# Nanobody variants against a Pantoea fimbrial protein

The target was a fimbrial protein from Pantoea.

Target sequence: MFSKATTLSSLLCGLLLGCLFARDAVAGDPSDRARVTVEGRILDTPCTIDPGSQEQTIRMGATPVGIIARDGAGQPVPFTVRLRDCVLQRFDRRLPDWQGLSITFDGVSDGEDFATKGAAGGVALRISDADGHRAVPGKRLPGMQLVQGDQALAFTLQLVSNHQPLVKGDYHAVIHFGISYF

Starting nanobody (VHH), numbered sequentially along the chain: EVQLVESGGGLVQPGGSLRLSCAASGRTLSDYNMAWFRQAPGQEREFVAGIWRGVDATLYADSVRGRFTNSRDNSKNTLYLQMNSLRAEDTAVYYCAANEGSPSLIGFSPGYWDYWGQGTLVTVSS

Backbone model:
Amino acid sequence: MFSKATTLSSLLCGLLLGCLFARDAVAGDPSDRARVTVEGRILDTPCTIDPGSQEQTIRMGATPVGIIARDGAGQPVPFTVRLRDCVLQRFDRRLPDWQGLSITFDGVSDGEDFATKGAAGGVALRISDADGHRAVPGKRLPGMQLVQGDQALAFTLQLVSNHQPLVKGDYHAVIHFGISYF
Amino acid sequence: EVQLVESGGGLVQPGGSLRLSCAASGRTLSDYNMAWFRQAPGQEREFVAGIWRGVDATLYADSVRGRFTNSRDNSKNTLYLQMNSLRAEDTAVYYCAANEGSPSLIGFSPGYWDYWGQGTLVTVSS
Repeated sequence: MFSKATTLSSLLCGLLLGCLFARDAVAGDPSDRARVTVEGRILDTPCTIDPGSQEQTIRMGATPVGIIARDGAGQPVPFTVRLRDCVLQRFDRRLPDWQGLSITFDGVSDGEDFATKGAAGGVALRISDADGHRAVPGKRLPGMQLVQGDQALAFTLQLVSNHQPLVKGDYHAVIHFGISYF
Repeated sequence: EVQLVESGGGLVQPGGSLRLSCAASGRTLSDYNMAWFRQAPGQEREFVAGIWRGVDATLYADSVRGRFTNSRDNSKNTLYLQMNSLRAEDTAVYYCAANEGSPSLIGFSPGYWDYWGQGTLVTVSS
């Protein structure tokens, strides 16, 4: 059925095929318009974080509970953060070139590790850099070199015992990161 | 000082496969971040795949993701690149590269890499 609201624009529409829902009954005329929306912003940062690194899901797979009980930890699962188009020279040429970066991972803590949610119990998630530094929630990791152009950083994510009774089940966590340049 | 020698290049039809090897000598591969680059005629060297020394992780250029597999065999001191579903645009000289820098960092620029092999030619032609 039709609505009276549509008829109103119509007087002025005049025809049975007014502007509403007028489907594409009008062929090939200049009313074939497209809208392109352009949005953006300019930041004073040396790099762009690759979109795939801004939001990623890391699947840890299944870890037998006996592995955690025996070894205290599961196998490390690697993940990466890609940075694109890094330019070391500052926009303000009076400032020194960018020297490096430090990354902070943040989320709900379980001691010095990240807490999990879900049915699993007695475990936490540990993030480490390739030098073995543990990412404590909210604390900066040691500074890393920044290089010109594209680059990628590697980390590991590991399920670890938090020394509470182990309970089988699913788990998940949401961990954020931020990068400071210096 | 590490020396790198690539092998396994050749002529292959589109859709075919090749496996490249990069044999290292002088030093142990586990001391280095490693990468494959390629250079088509008239082009700059292009990053293809990388592997960190400190993390068992592999990084791929978008153009080869899902088709190429980079791996390291430390017992044979050799880096491998398995190339599947090859396309004409994969035709290039392929280079193995190494860097003894940070175990966490891989740069995509050729200038990041200190050691290079001589290259091996891959031609994909019907």

All structures and all changes in binding described here were computed, and none was checked by experiment.

## CDR2 and CDR3 around the target's Ala154 strand

The first variant was L105V+I106V, in CDR3. Leu105 had packed against target Gln145, Val147, Gln151 and Leu153, while the backbone of Ile106 was hydrogen-bonded to that of target Ala152. Predicted affinity decreased relative to the starting design, which remained the running best. Val106 kept the backbone bond, but Val105 only grazed the surface that leucine had covered. Valine's shorter reach may explain the loss, although the edits were not tested separately.

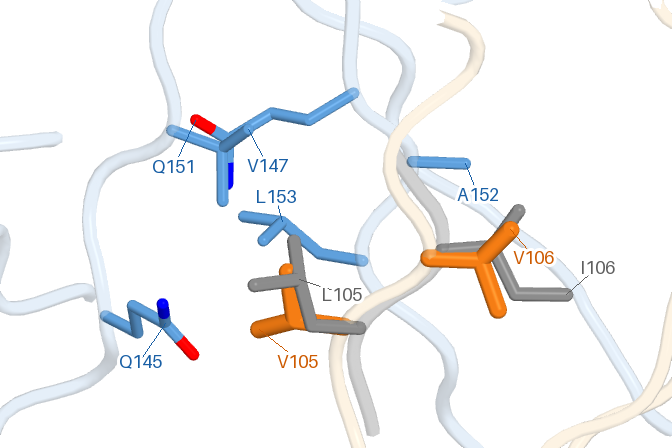
L105V+I106V near target Gln145, Val147, Gln151, Ala152 and Leu153, with old side chains in gray, new ones in orange and target residues in blue. Here and below, any dashes link polar atoms that lie close in one sampled model; only those that persist from model to model count as bonds in the text.

A57Y+S104L altered both loops. In CDR2, Ala57 had rested on target Pro78; in CDR3, Ser104 had hydrogen-bonded to the backbone of target Ala130 and paired, backbone to backbone, with target Ala154. The variant underperformed by a wide margin in silico. No reliable binding arrangement emerged. Either larger side chain could have crowded the interface, and leucine also lacks serine's hydroxyl.

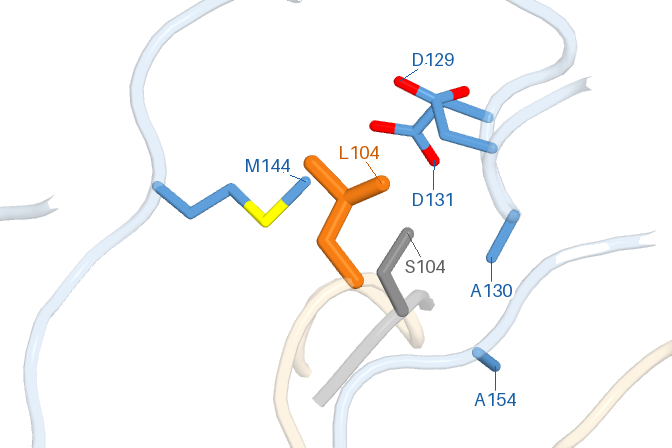
S104L with target Asp129, Ala130, Asp131, Met144 and Ala154.

L105Y placed an aromatic ring where leucine had met the target patch around Val147 and Leu153. It was a much poorer predicted binder and could not be positioned with confidence. The long, rigid tyrosine side chain was probably too bulky for this site.

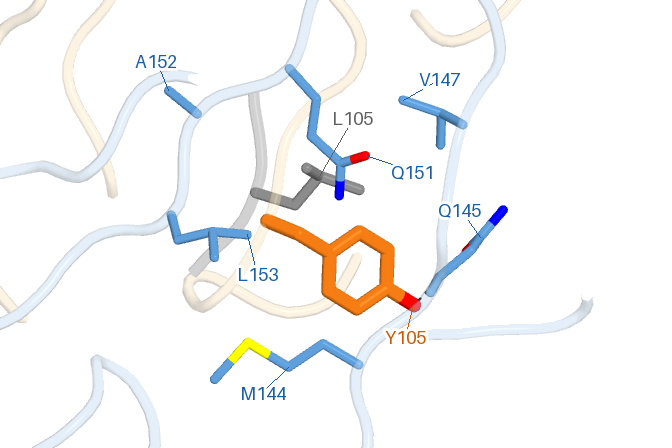
L105Y with target Met144, Gln145, Val147, Gln151, Ala152 and Leu153.

V55L+A57R enlarged Val55, which had lain against target Ala130, Ala154 and Thr156, and Ala57, the neighbor of target Pro78. The modelled interface deteriorated severely. Its geometry was left uncertain, perhaps because CDR2 sat too close to the target to accommodate one or both longer side chains.

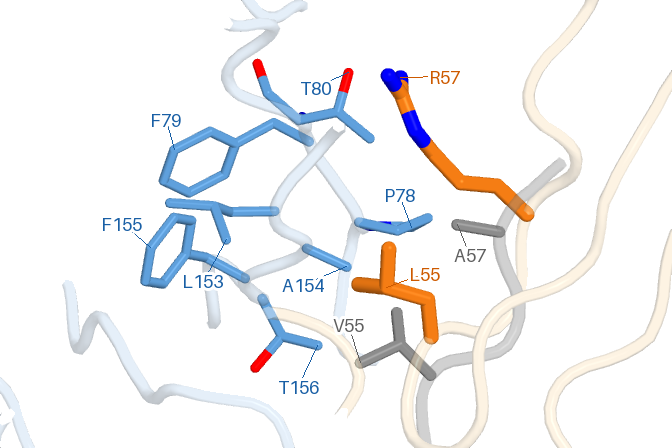
V55L+A57R overlaid on the earlier design's pose, near target Pro78, Thr80, Ala154 and Thr156.

L105M exchanged the branched leucine, with its contacts from target Gln145 to Leu153, for an unbranched residue of similar volume. Predicted affinity decreased sharply. Met105 still packed against target Gln145, Val147 and Leu153, but no longer against Gln151. That modest difference hardly explained so large a drop, but together with the valine and tyrosine variants it suggested that leucine's shape mattered as well as its hydrophobicity.

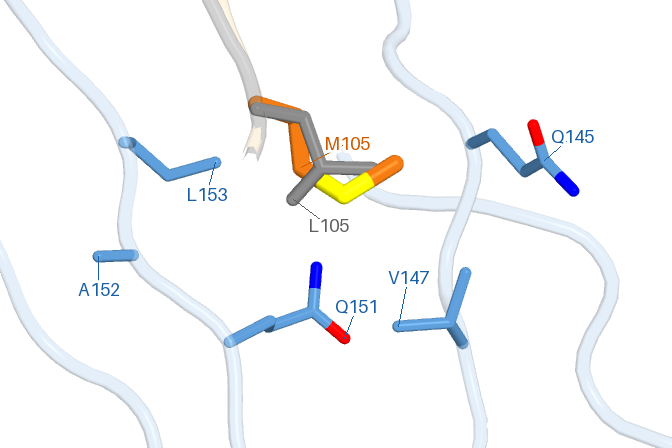
L105M with target Gln145, Val147, Gln151, Ala152 and Leu153.

V55S put a small polar residue in place of the valine that had covered target Ala130, Ala154 and Thr156. The edit was predicted to impair binding. Ser55 made no lasting contact with the target, so the likely cost was the loss of nonpolar packing against these residues' methyl groups.

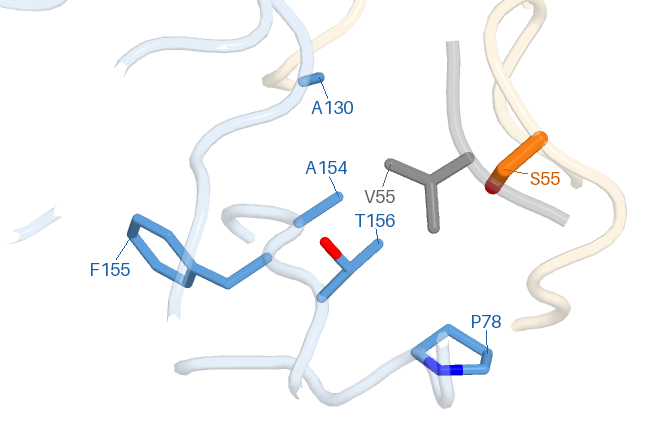
V55S with target Pro78, Ala130, Ala154, Phe155 and Thr156.

G54M+S104D changed Gly54, which had just brushed target Ala130, and Ser104, the hydrogen-bonding partner of target Ala130 and Ala154. This variant fell far below the running best in silico, and the starting design was retained. No dependable model of the complex was obtained. A carboxylate near target Asp129 and Asp131 could have been repelled, though a contribution from the methionine could not be excluded.

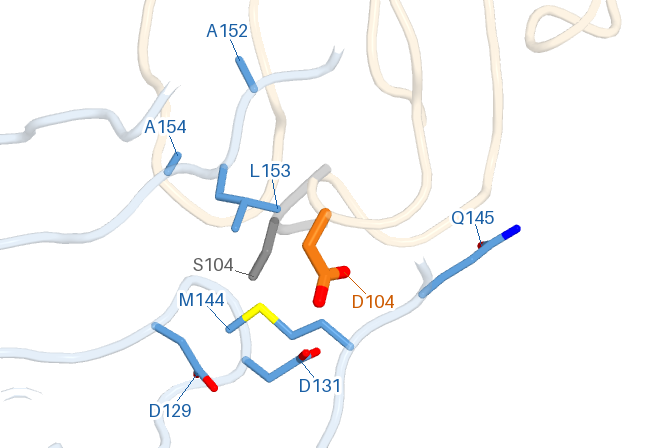
S104D overlaid on the earlier design's pose, near target Asp129, Asp131, Met144 and Ala154.

## CDR3 along target Asp150 to Ala154

F108L replaced a phenylalanine that had packed against target Arg82, Asp150 and Gln151 and formed a backbone hydrogen bond with Asp150. The variant outperformed the starting design in silico and became the running best. Leu108 preserved all these interactions. Elsewhere, the binder's Ser102 and Ser104 gained hydrogen bonds to target Asp131, while its Trp52 lost packing against target Thr80, Ala152 and Ala154. The smaller side chain may have let CDR3 settle differently, since the local contacts alone did not explain the gain.

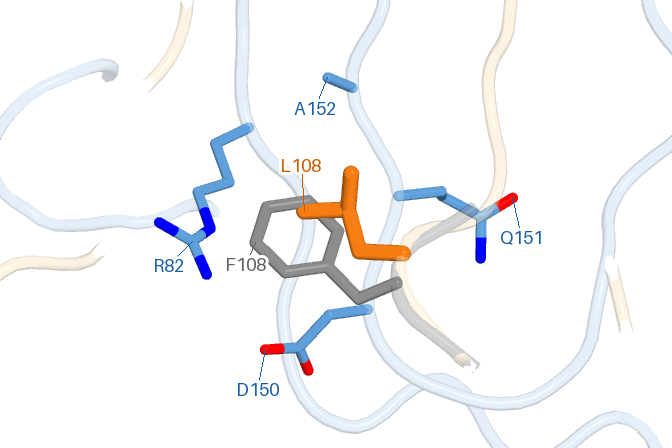
F108L with target Arg82, Asp150, Gln151 and Ala152.

S104F+I106G was built on that design. Ser104 had been bonded to target Ala130, Asp131 and Ala154 and packed against Met144; Ile106 had supplied the backbone bond to target Ala152. Predicted binding was greatly impaired, and no credible pose was found. Phenylalanine may have overfilled the serine site, or glycine may have loosened the segment that paired with the target strand. Every replacement of Ser104 had accompanied another edit, so its importance remained an inference.

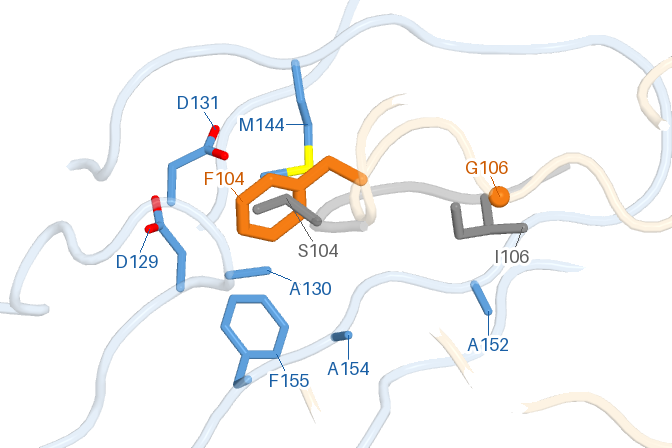
S104F+I106G with target Asp129, Ala130, Asp131, Met144, Ala152, Ala154 and Phe155.

I106L+G107P changed Ile106, backbone-bonded to target Ala152, and Gly107, which had lightly touched target Val147, Asp150 and Gln151. The modelled interface improved, and both edits joined F108L in the running best. The new residues made the same contacts as the old ones. However, the binder's Trp52 now packed against target Thr80, Ala152 and Leu153, while the hydrogen bonds from Ser102 and Ser104 to target Asp131 disappeared. Proline may have stiffened the loop in a suitable conformation, but neither edit could be credited alone.

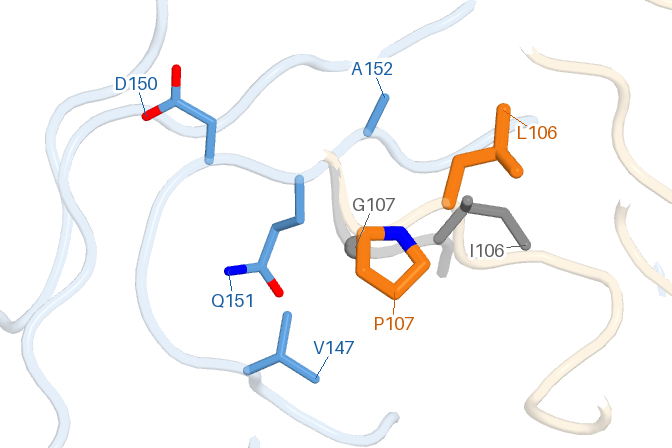
I106L+G107P with target Val147, Asp150, Gln151 and Ala152.

## CDR2 and CDR3 near target Pro78, Asp131 and Val147

G54K added a long, positively charged side chain where glycine had skimmed target Ala130. Predicted affinity was essentially unchanged, and the edit was not kept. Lys54 touched target Ala130 and Asp131 only lightly and formed no salt bridge, suggesting that it stayed largely in solvent. This tolerance made S104D the likelier cause of the earlier result for G54M+S104D.

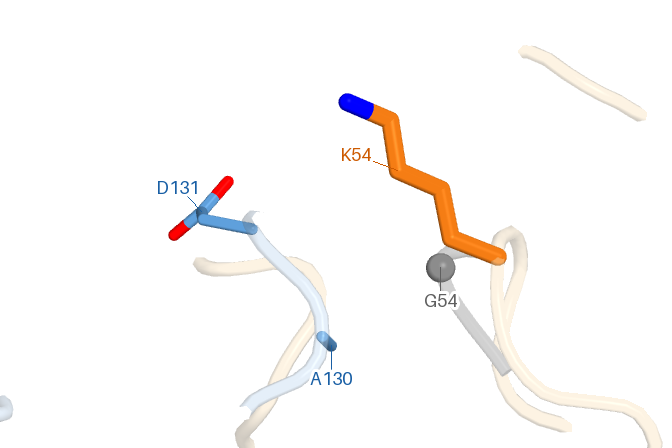
G54K with target Ala130 and Asp131.

D56N removed the charge from a CDR2 residue in marginal contact with target Pro78. The variant performed about as well as the running best in silico and was set aside. Asn56 made the same faint contact, so the charge apparently mattered little.

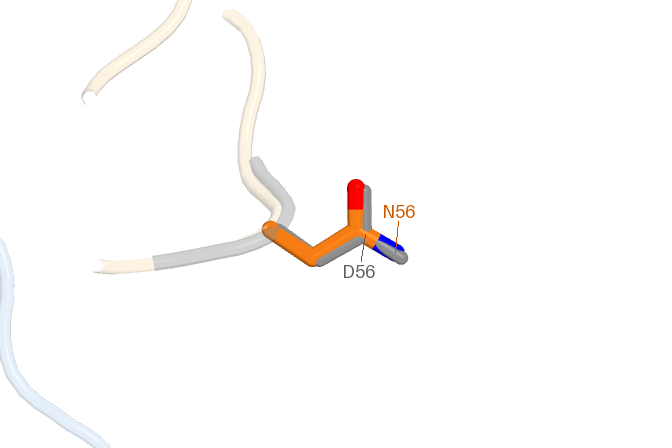
D56N, with no target residue close enough to be drawn.

Y112N shortened a CDR3 tyrosine that had packed against target Val147 and Gln148 and hydrogen-bonded to the Gln148 backbone. It was neither a better nor a poorer predicted binder and was not adopted. Asn112 kept the Val147 contact and the hydrogen bond. The binder's Leu105 regained packing on target Val147, while Val55 lost target Thr156 and framework Asp62 lost its salt bridge to target Arg82. The aromatic ring appeared dispensable.

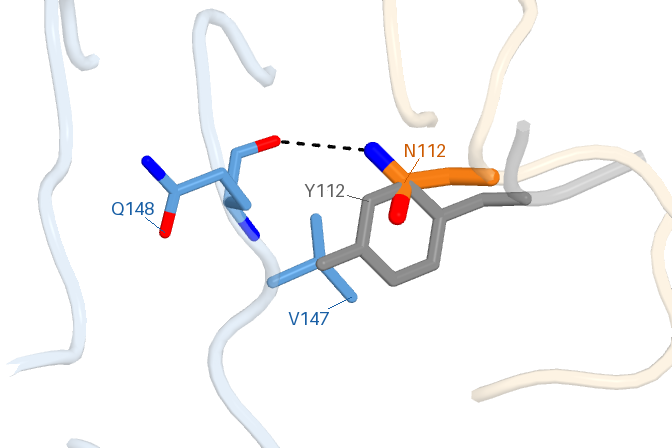
Y112N with target Val147 and Gln148.

P107R substituted arginine for the proline lying loosely beside target Val147, Asp150 and Gln151. A large decrease in predicted affinity followed. Arg107 packed against target Val147, and Ser104 regained a bond to target Asp131. However, the binder's Pro103 lost target Ala130, Leu105 lost target Leu153, and the Asp62 salt bridge broke. Because both glycine and proline had been accommodated here, arginine's bulk probably displaced the loop.

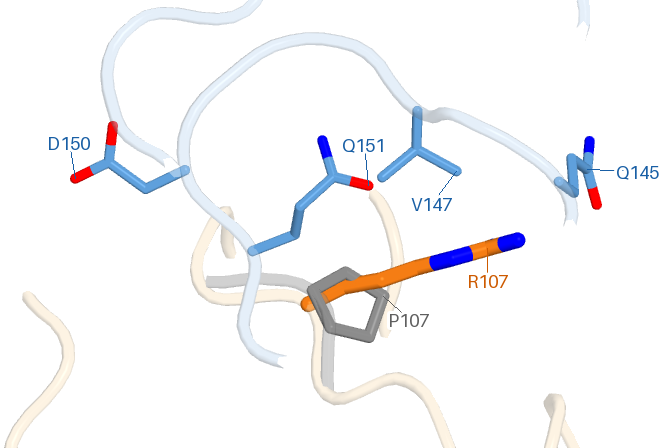
P107R with target Gln145, Val147, Asp150 and Gln151.

Y112A removed the ring and hydroxyl from the tyrosine that contacted target Val147 and Gln148. Predicted binding stayed about level, leaving the running best in place. Ala112 still packed against target Val147 but lost the Gln148 interactions, and the binder's Leu105 picked up target Met144 and Val147. As with Y112N, the contacts to target Thr156 and from Asp62 to target Arg82 lapsed. Position 112 thus seemed to contribute little, or to be readily compensated.

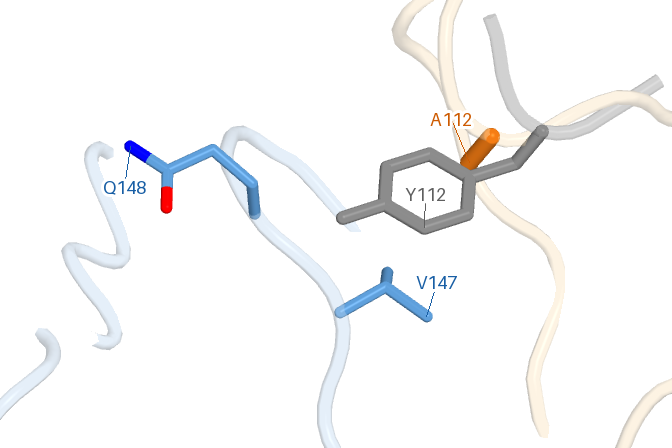
Y112A with target Val147 and Gln148.

## The interface as a whole

The best design overall carried I106L+G107P+F108L. It was a far better predicted binder than the starting nanobody, and its interface was modelled with confidence.

Final sequence: EVQLVESGGGLVQPGGSLRLSCAASGRTLSDYNMAWFRQAPGQEREFVAGIWRGVDATLYADSVRGRFTNSRDNSKNTLYLQMNSLRAEDTAVYYCAANEGSPSLLPLSPGYWDYWGQGTLVTVSS

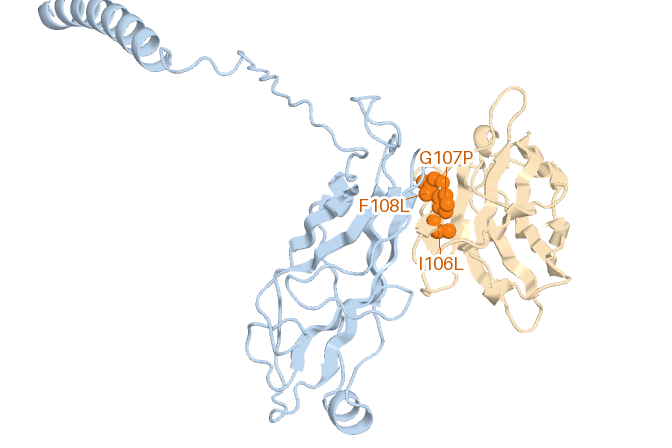
The final complex, with the target in pale blue, the binder in pale orange and side chains that differ from the start as orange spheres.

The predictions favored a CDR3 whose backbone paired with the target, joining binder positions 104, 106 and 108 to target Ala154, Ala152 and Asp150. The preferred side chains were a small serine at 104, leucine at 105 against target Gln145, Gln151 and Leu153, leucine with proline at 106 and 107, and leucine rather than phenylalanine at 108. In CDR2, the best model had Trp52 against target Thr80 and Ala152 to Ala154, a compact nonpolar valine at 55, and alanine at 57 against target Pro78.

Binder positions 54, 56 and 112 tolerated the single edits tried, and the Asp62 salt bridge to target Arg82 could be lost without a net predicted cost. The predictions argued against replacing Leu105, or placing serine at 55 or arginine at 107. On the weaker evidence of paired edits, they also disfavored bulk at 55, 57 and 104, negative charge at 104, and glycine at 106.